Scientist: The target is a tyrosine-type recombinase/integrase from Pseudomonas, possibly just one domain of it, and the binder is a nanobody.

Target sequence: MPERDVLLLWLTHTTGLRVTELAQLEISNVLHPSGSVRSEVHLSSAITKGARARNVYLTHARCIDALKRWLDVRLQRGWGGGWI

Starting nanobody: QVQLVESGGGLVQAGGSLRLSCGASGTDDIINLMGWYRQASGKQRELVASITLFGGPLYADSVKGRFTISRDNAKNTVYLQMNSLKPEDTAVYYCKAGKVDDDTLYHYWGQGTQVTVSS

Folding the sequences together gives this model.
């Protein structure tokens, strides 16, 4: 799934998200109900492996584009519990 | 509650064209996924075309190059332009919407519109 691989590359390099944190993200963490991509992503302490909750920021245009391409794949092919 | 209303079906000669429309109401939120399915008599419902906010459209192989899906986000409306129609395109065409709410993709279906292509 090349769209997923591109997204993971951009997310890790532009936001500092750890792989284990990525695996726990829910779509509501990255997407507003309006359908727009959130610029601020809240990571609860459950996601951070016992570290304090923190925010990361989706501001790089290529990261946002990679997220949109992956969401297109997930919406078209089927929705599961873990969207990543 | 999302409600879908289709229009534009009817009877057309082979080689002709029709344009289907589907408006979504009951929400001010934009619809994440919109598309068209069809069901011919005695067959299972099948995907014809779908479109999201994020990427290019997806088509069934049988309609590629003849059908075009598009959407108007301001109106929460999806369209299907059907060109070069064939008798095998005869079916009830259903609009489908997918809306993400609380991490769940909820599905909504229209009531369907009949398309009949005569030889």
């Amino acid at each position: 799934m090349p769209e997923r691989d591109v997204l993971l590359l951009w997310l890790t390099h532009t936001t500092g998200l750890r792989v284990t944190e990525l695996a726990q993200l829910e779509i509501s963490n990255v997407l507003h109900p309006s359908g727009s991509v959130r610029s601020e992503v809240h990571l609860s302490s459950a996601i951070t492996k016992g570290a304090r909750a923190r925010n990361v920021y989706l501001t790089h245009a290529r990261c946002i584009d990679a997220l949109k391409r992956w969401l297109d794949v997930r919406l078209q092919r089927g929705w599961g519990g873990g969207w990543i | 509650q999302v409600q879908l209303v289709e229009s534009g079906g009817g009877l057309v000669q082979a080689g002709g064209s029709l344009r289907l429309s589907c408006g979504a109401s009951g929400t001010d939120d934009i619809i994440n996924l919109m598309g068209w399915y069809r069901q011919a008599s005695g067959k299972q419902r099948e995907l014809v075309a779908s479109i999201t906010l994020f990427g290019g459209p997806l088509y069934a192989d049988s309609v590629k190059g003849r059908f075009t899906i598009s959407r108007d986000n301001a109106k929460n409306t999806v369209y299907l332009q059907m060109n070069s129609l064939k008798p095998e395109d005869t079916a009830v065409y259903y609009c489908k919407a997918g809306k993400v709410d609380d991490d769940t993709l909820y599905h909504y279906w229209g009531q369907g519109t009949q398309v009949t292509v005569s030889s």

What does the site look like?

Colleague: It combines a helical stretch, including the target's Lys68, Asp72, Leu75 and Gln76, with loops around its Pro33 to Gly35 and Gly78 to Gly81. Numbering is sequential along each chain, without an antibody scheme. The structures are models, so every effect on binding is a prediction rather than a measurement.

Scientist: Each step mutates the nanobody's baseline, the best design so far. What does Gly56Thr do in CDR2?

Colleague: Predicted affinity is much higher. Glycine only grazes the target's Asp72 and Gln76, whereas threonine rests against Asp72 and hydrogen-bonds to it. A short side chain with a hydroxyl is a natural partner for a carboxylate, which probably explains the gain. Thr56 joins the baseline.

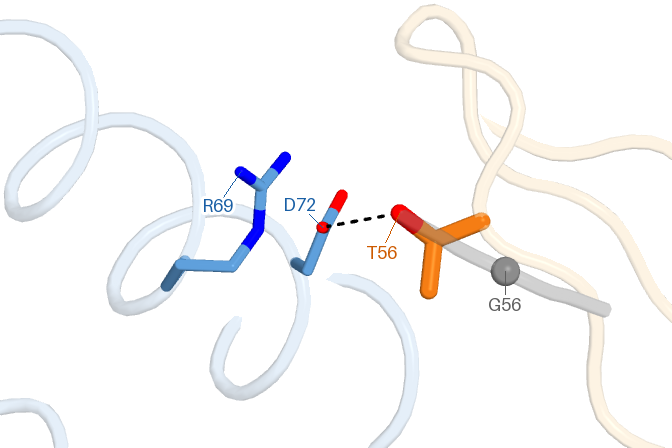
Gly56Thr beside target Arg69 and Asp72, with the old side chain gray, the new one orange and target residues blue. In every panel, a dashed line is a polar contact in that particular model; the discussion ignores those that don't recur across predictions.

Scientist: And Phe54Tyr, in the same loop?

Colleague: It is predicted to bind far more weakly. Phenylalanine lies against the target's Leu31, Val37, Lys68 and Leu71. Tyrosine keeps Lys68, touches Asp72 and hydrogen-bonds to the Gly35 backbone, but leaves the three nonpolar residues. In this baseline, that trade appears costly, so Phe54 stays.

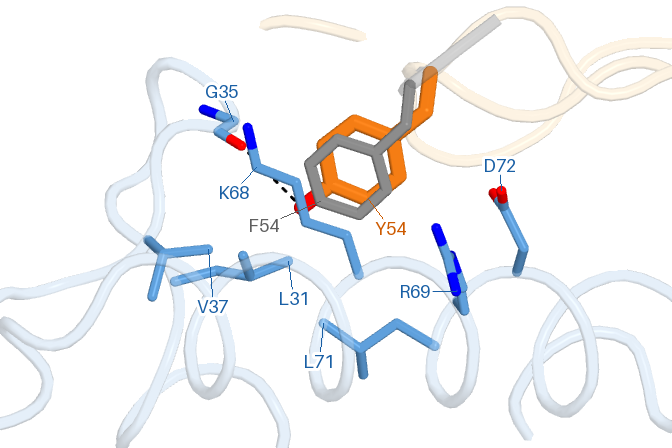
Phe54Tyr among target Leu31, Gly35, Val37, Lys68 and Leu71.

Scientist: What about His107Met in CDR3?

Colleague: The modelled interface deteriorates sharply. Histidine skims the target's Trp79 and Gly81, while methionine settles against Trp79, and the binder's Phe54 gains contact with target Asp72. These contacts don't explain the loss. His107 stays.

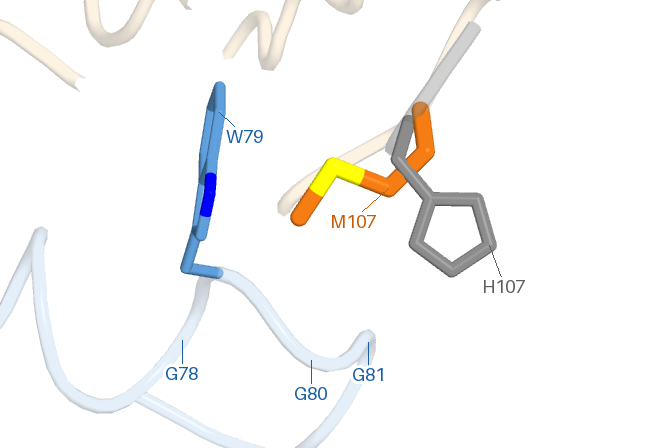
His107Met beside the target loop from Gly78 to Gly81.

Scientist: How does Leu33Asn in CDR1 fare with Asp103Glu in CDR3?

Colleague: The pair is expected to be a much weaker binder, and is dropped. In the baseline, Leu33 contacts the target's Gln76 and Trp79, while Asp103 hydrogen-bonds to target Ile27 and Ser28, near the like-charged Glu26. The variant has no reliable placement. Losing nonpolar surface or lengthening the acid could each be responsible.

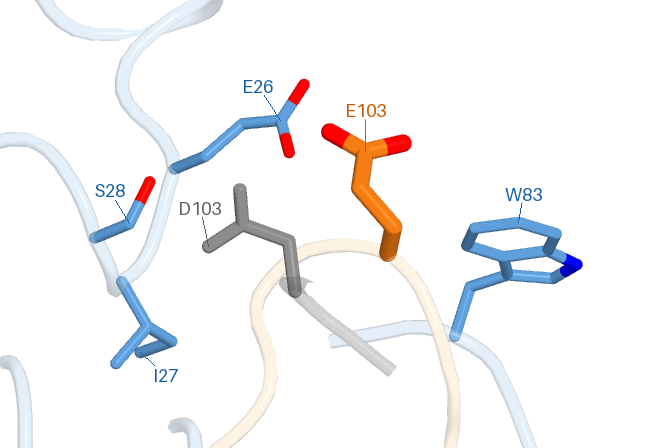
Asp103Glu, laid onto the earlier design's pose, near target Glu26, Ile27 and Ser28.

Scientist: Suppose we combine Asp29Leu, Ser50His and Phe54Asp.

Colleague: Predicted affinity is far lower, and the baseline stands. Asp29 in CDR1 normally touches target Pro33, Ser50 in CDR2 hydrogen-bonds to target Gln76, and Phe54 covers the nonpolar patch. The variant's position is uncertain. A carboxylate seems ill-suited to that patch, but any of the mutations could contribute.

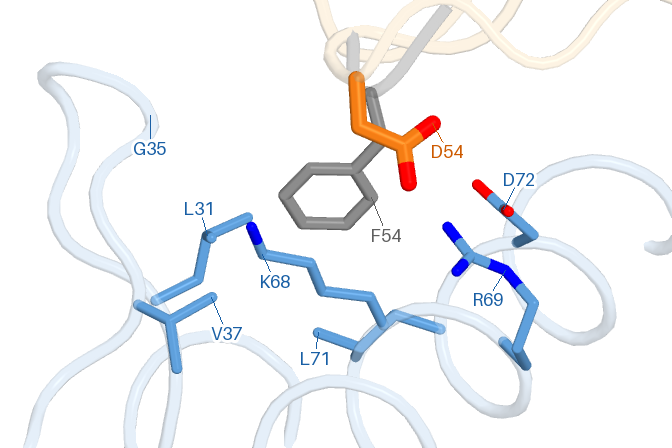
Phe54Asp, laid onto the earlier design's pose, among target Leu31, Val37, Lys68 and Leu71.

Scientist: What happens with Gly98Ser in CDR3?

Colleague: Predicted affinity is essentially unchanged. Glycine brushes target Trp79, and serine finds no lasting partner. The binder's Leu105 picks up target Gly80, while its Asp103 loses some contact with target Ile27 and Ser28. With no clear gain, Gly98 stays.

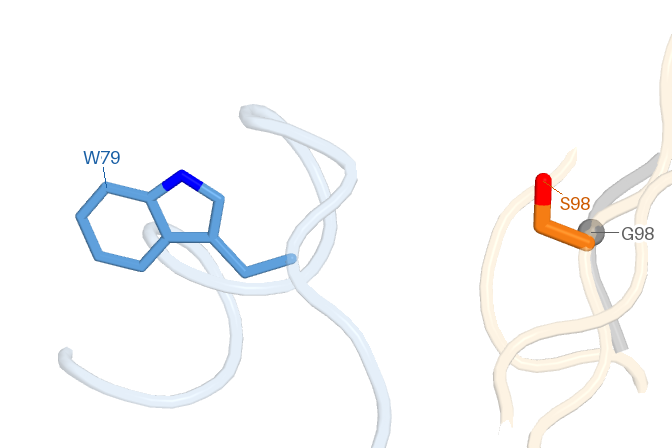
Gly98Ser near target Trp79.

Scientist: And Leu105Asn, further along that loop?

Colleague: That variant is predicted to bind much more weakly. Leucine rests on target Gly78, whereas asparagine makes no consistent contact, and the binder's Asp103 loses its hydrogen bonds to target Ile27 and Ser28. Leucine may help seat CDR3 in a way a polar amide cannot, and it is retained.

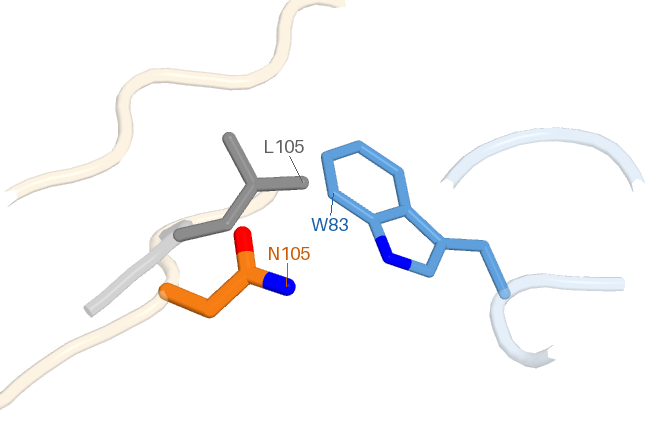
Leu105Asn with target Trp83, the old binder laid onto the new pose.

Scientist: What comes of Asn32Met, Phe54Tyr and Leu58Arg together?

Colleague: The modelled interface deteriorates greatly, so none is kept. Position 32 in CDR1 still touches target Leu75, and position 58 in CDR2 still touches target Gln76. Tyrosine holds the target's Lys68 and Leu71 but loses Leu31 and Val37, and the binder's Ile30 leaves target Gly35. Thinner nonpolar packing may matter, though no mutation is isolated.

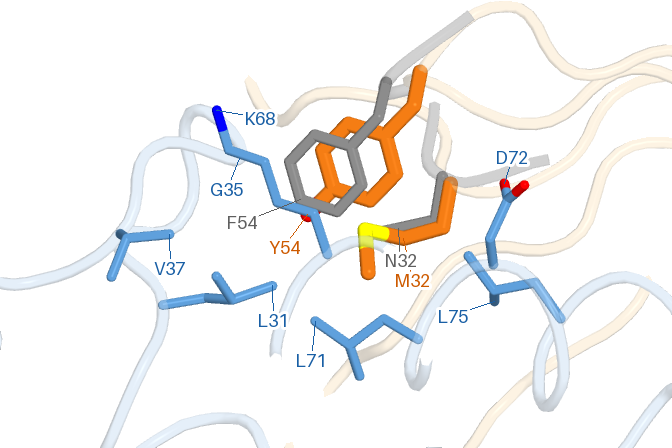
Phe54Tyr and Asn32Met with target Leu31, Val37, Lys68, Leu71 and Leu75.

Scientist: How about Lys96Ser, at the base of CDR3?

Colleague: It is expected to bind about as well as the baseline, which stands. Lysine touches target Trp79 and hydrogen-bonds to its backbone, and serine does neither. Meanwhile the binder's Asp103 gains a backbone hydrogen bond with target Gly81 and loses packing against Ser28. The changes may roughly cancel.

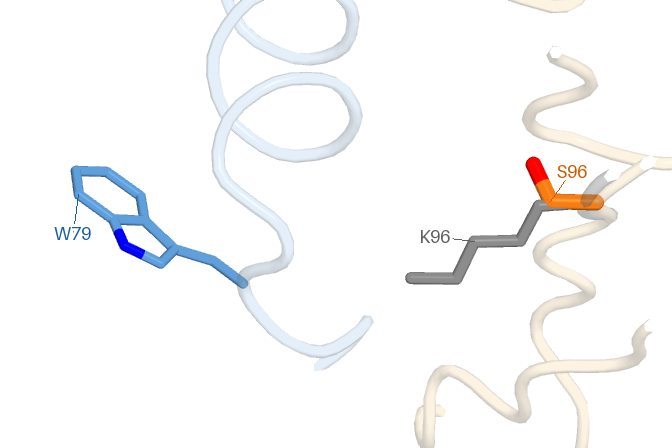
Lys96Ser near target Trp79.

Scientist: What do Asp29Trp and Phe54Asn do?

Colleague: They give a far weaker predicted binder and are discarded. No dependable pose replaces the contacts of Asp29 with target Pro33 and of Phe54 with the nonpolar patch. Asparagine, like aspartate, lacks a ring to cover that patch, although the bulky tryptophan could also be at fault.

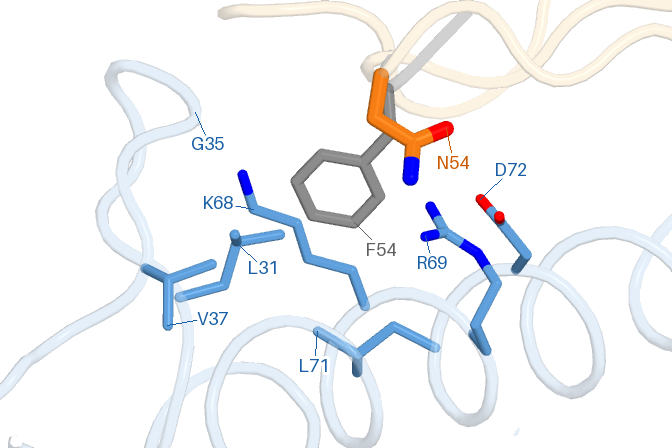
Phe54Asn, laid onto the earlier design's pose, among target Leu31, Val37, Lys68 and Leu71.

Scientist: Take Asn32His with Asp102Gln and Asp103Ser.

Colleague: Predicted affinity is higher, and all three enter the baseline. His32 keeps target Leu75 and adds Ile27. Gln102 lightly touches the target's Glu26, Ile27 and Gly81, where aspartate had no steady partner. Ser103 gives up the hydrogen bonds to target Ile27 and Ser28 for one between its backbone and Gly81's. Removing negative charge near target Glu26 plausibly helps, but the credit belongs to the set.

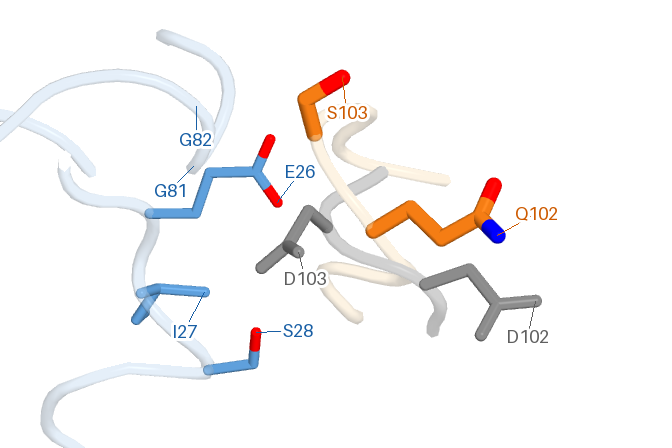
Asp103Ser and Asp102Gln near target Glu26, Ile27, Ser28 and Gly81.

Scientist: What about Ile51Thr in CDR2 with Leu105Met?

Colleague: The design is predicted to bind far more weakly, and the baseline holds. Position 51 only skims target Gln76 either way, while methionine adds target Leu75 to the Gly78 contact. Despite other new contacts, the binder's Thr56 loses its hydrogen bonds to target Asp72 and Gln76. Disturbing CDR2 may cost more than those additions return.

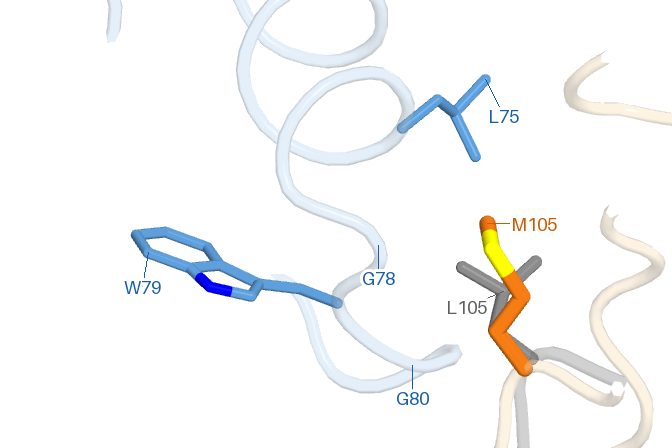
Leu105Met with target Leu75, Gly78 and Trp79.

Scientist: And Asp29Glu, His32Asp and Val100Leu?

Colleague: Predicted affinity is lower, so they are left out. Glu29 sits more fully on target Pro33, and Leu100 in CDR3 adds target Leu75 to its Ile27 contact. Asp32 keeps target Leu75 but loses Ile27. Placing a charge against a nonpolar surface could be the cost, though the mutations can't be separated.

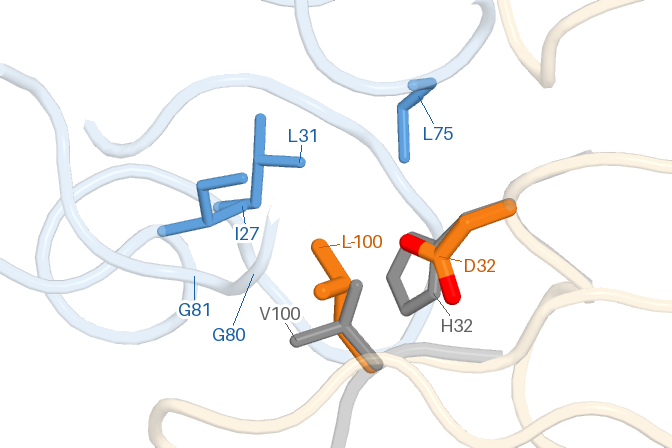
Val100Leu and His32Asp near target Ile27 and Leu75.

Scientist: Where do Leu33Tyr, Thr56Ile and Leu58Val lead?

Colleague: To a much weaker expected binder, which is set aside. Position 33 moves from target Leu75 to Gln76, and position 58 stays on Gln76. Ile56 still touches target Asp72 and keeps the backbone hydrogen bond to Gln76, but has no hydroxyl to offer the carboxylate. That fits the earlier gain from threonine, without proving the cause.

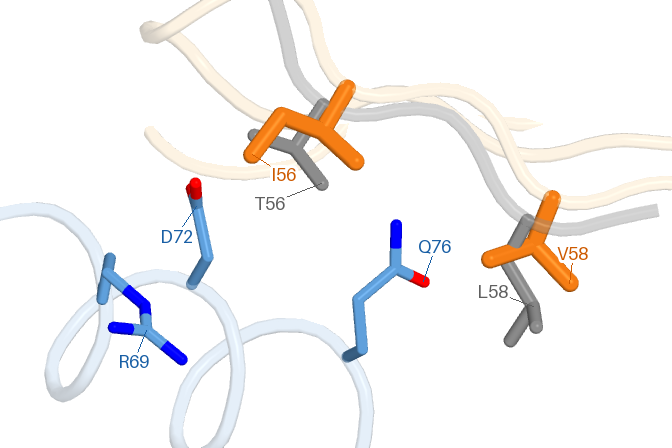
Thr56Ile and Leu58Val beside target Arg69, Asp72 and Gln76.

Scientist: What is the effect of Thr52Lys, Leu53Ile and Val100Met?

Colleague: The modelled interface deteriorates severely, and the baseline is unchanged. Thr52 in CDR2 hydrogen-bonds to target Asp72 and nestles against Leu75 and Gln76, while Leu53 touches target Gly35 and Val100 touches target Ile27. The variant cannot be placed with confidence. Lysine complements Asp72 in charge but may be too long here, and the other mutations remain suspects.

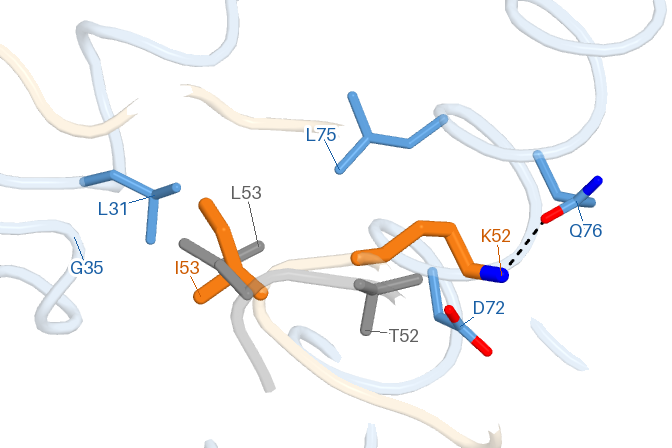
Thr52Lys and Leu53Ile near target Gly35, Asp72, Leu75 and Gln76.

Scientist: How do Asp29Pro and Leu105Lys fare?

Colleague: Predicted affinity is much lower, and neither is kept. Position 29 grazes target Pro33 before and after, but lysine leaves target Gly78 for Trp83 and Ile84. The whole nanobody shifts, gaining contacts with target Trp79 while its Ile30 leaves target Gly35 and its Ser103 loses the bond to target Gly81. This again suggests that Leu105 helps seat CDR3, though proline may contribute.

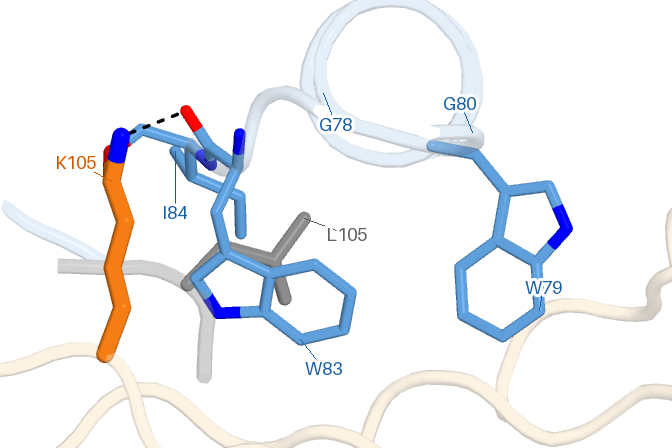
Leu105Lys with target Gly78, Trp79, Trp83 and Ile84.

Scientist: What about Ser50Asp together with Phe54Tyr?

Colleague: This design is predicted to bind more tightly and becomes the baseline. Asp50 hydrogen-bonds to target Gln76, as serine does. Tyr54 keeps target Lys68 and trades Leu31 and Leu71 for a hydrogen bond to the Gly35 backbone, and the binder's Ile30 loses that glycine. Tyrosine alone fared badly with a similar trade, so the contacts don't explain the reversal. Asp50, perhaps a stronger acceptor for the glutamine amide, or the changed baseline may make the difference.

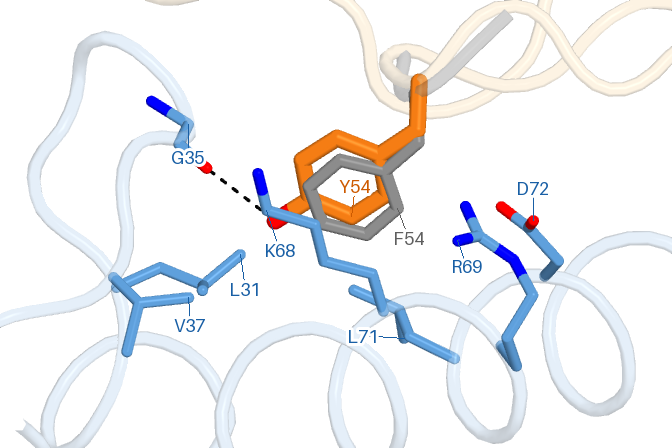
Phe54Tyr among target Leu31, Gly35, Lys68 and Leu71.

Scientist: And Leu33Met, Leu58Ile and Leu105Phe?

Colleague: The result is expected to be a far weaker binder, and is not adopted. These leucines contact the target's Leu75, Gln76 and Gly78 respectively, and the variant has no trustworthy pose. All the replacements are nonpolar, so shape probably matters at one or more of these positions.

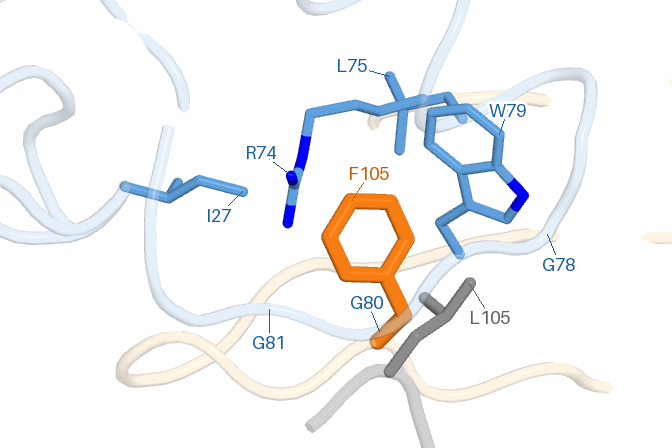
Leu105Phe near target Leu75, Gly78 and Trp79.

Scientist: Which design is best overall?

Colleague: The one carrying Asn32His, Ser50Asp, Phe54Tyr, Gly56Thr, Asp102Gln and Asp103Ser. Its predicted affinity is much higher than the starting nanobody's, and its interface is modelled with confidence.

Final sequence: QVQLVESGGGLVQAGGSLRLSCGASGTDDIIHLMGWYRQASGKQRELVADITLYGTPLYADSVKGRFTISRDNAKNTVYLQMNSLKPEDTAVYYCKAGKVDQSTLYHYWGQGTQVTVSS

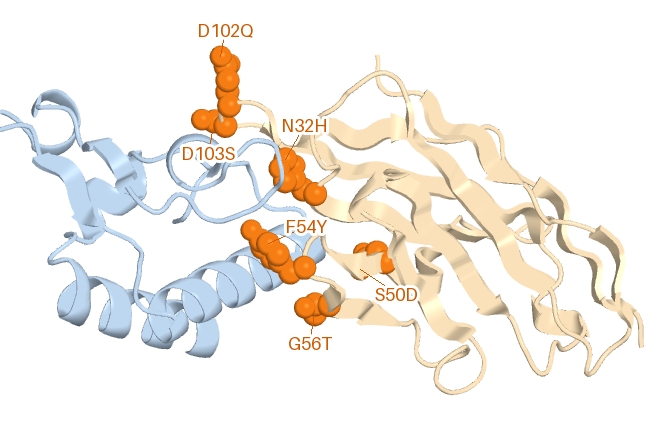
The final complex, with the target pale blue, the binder pale orange and side chains that differ from the start as orange spheres.

Scientist: So what does this target want from a binder?

Colleague: The predictions favor short polar side chains in CDR2 facing the helix: Thr52 and Thr56 for target Asp72, and Asp50 for target Gln76. Thr56 has the clearest support, since its gain appears on its own. Position 54 seems to want an aromatic ring beside target Lys68, with tyrosine favored only alongside Asp50 in the later baseline.

Around that core, they favor the binder's His32 and Leu33 on target Leu75, Leu58 on target Gln76, Val100 on target Ile27 and Leu105 on target Gly78, with neutral residues at binder positions 102 and 103 near target Glu26.

They argue against replacing the binder's Leu105 or His107 and, less directly because other mutations came along, against small polar residues at 54, a long side chain at 52 or losing the hydroxyl at 56. Extra contacts alone are a poor guide, since several variants gain them and still have lower predicted affinity.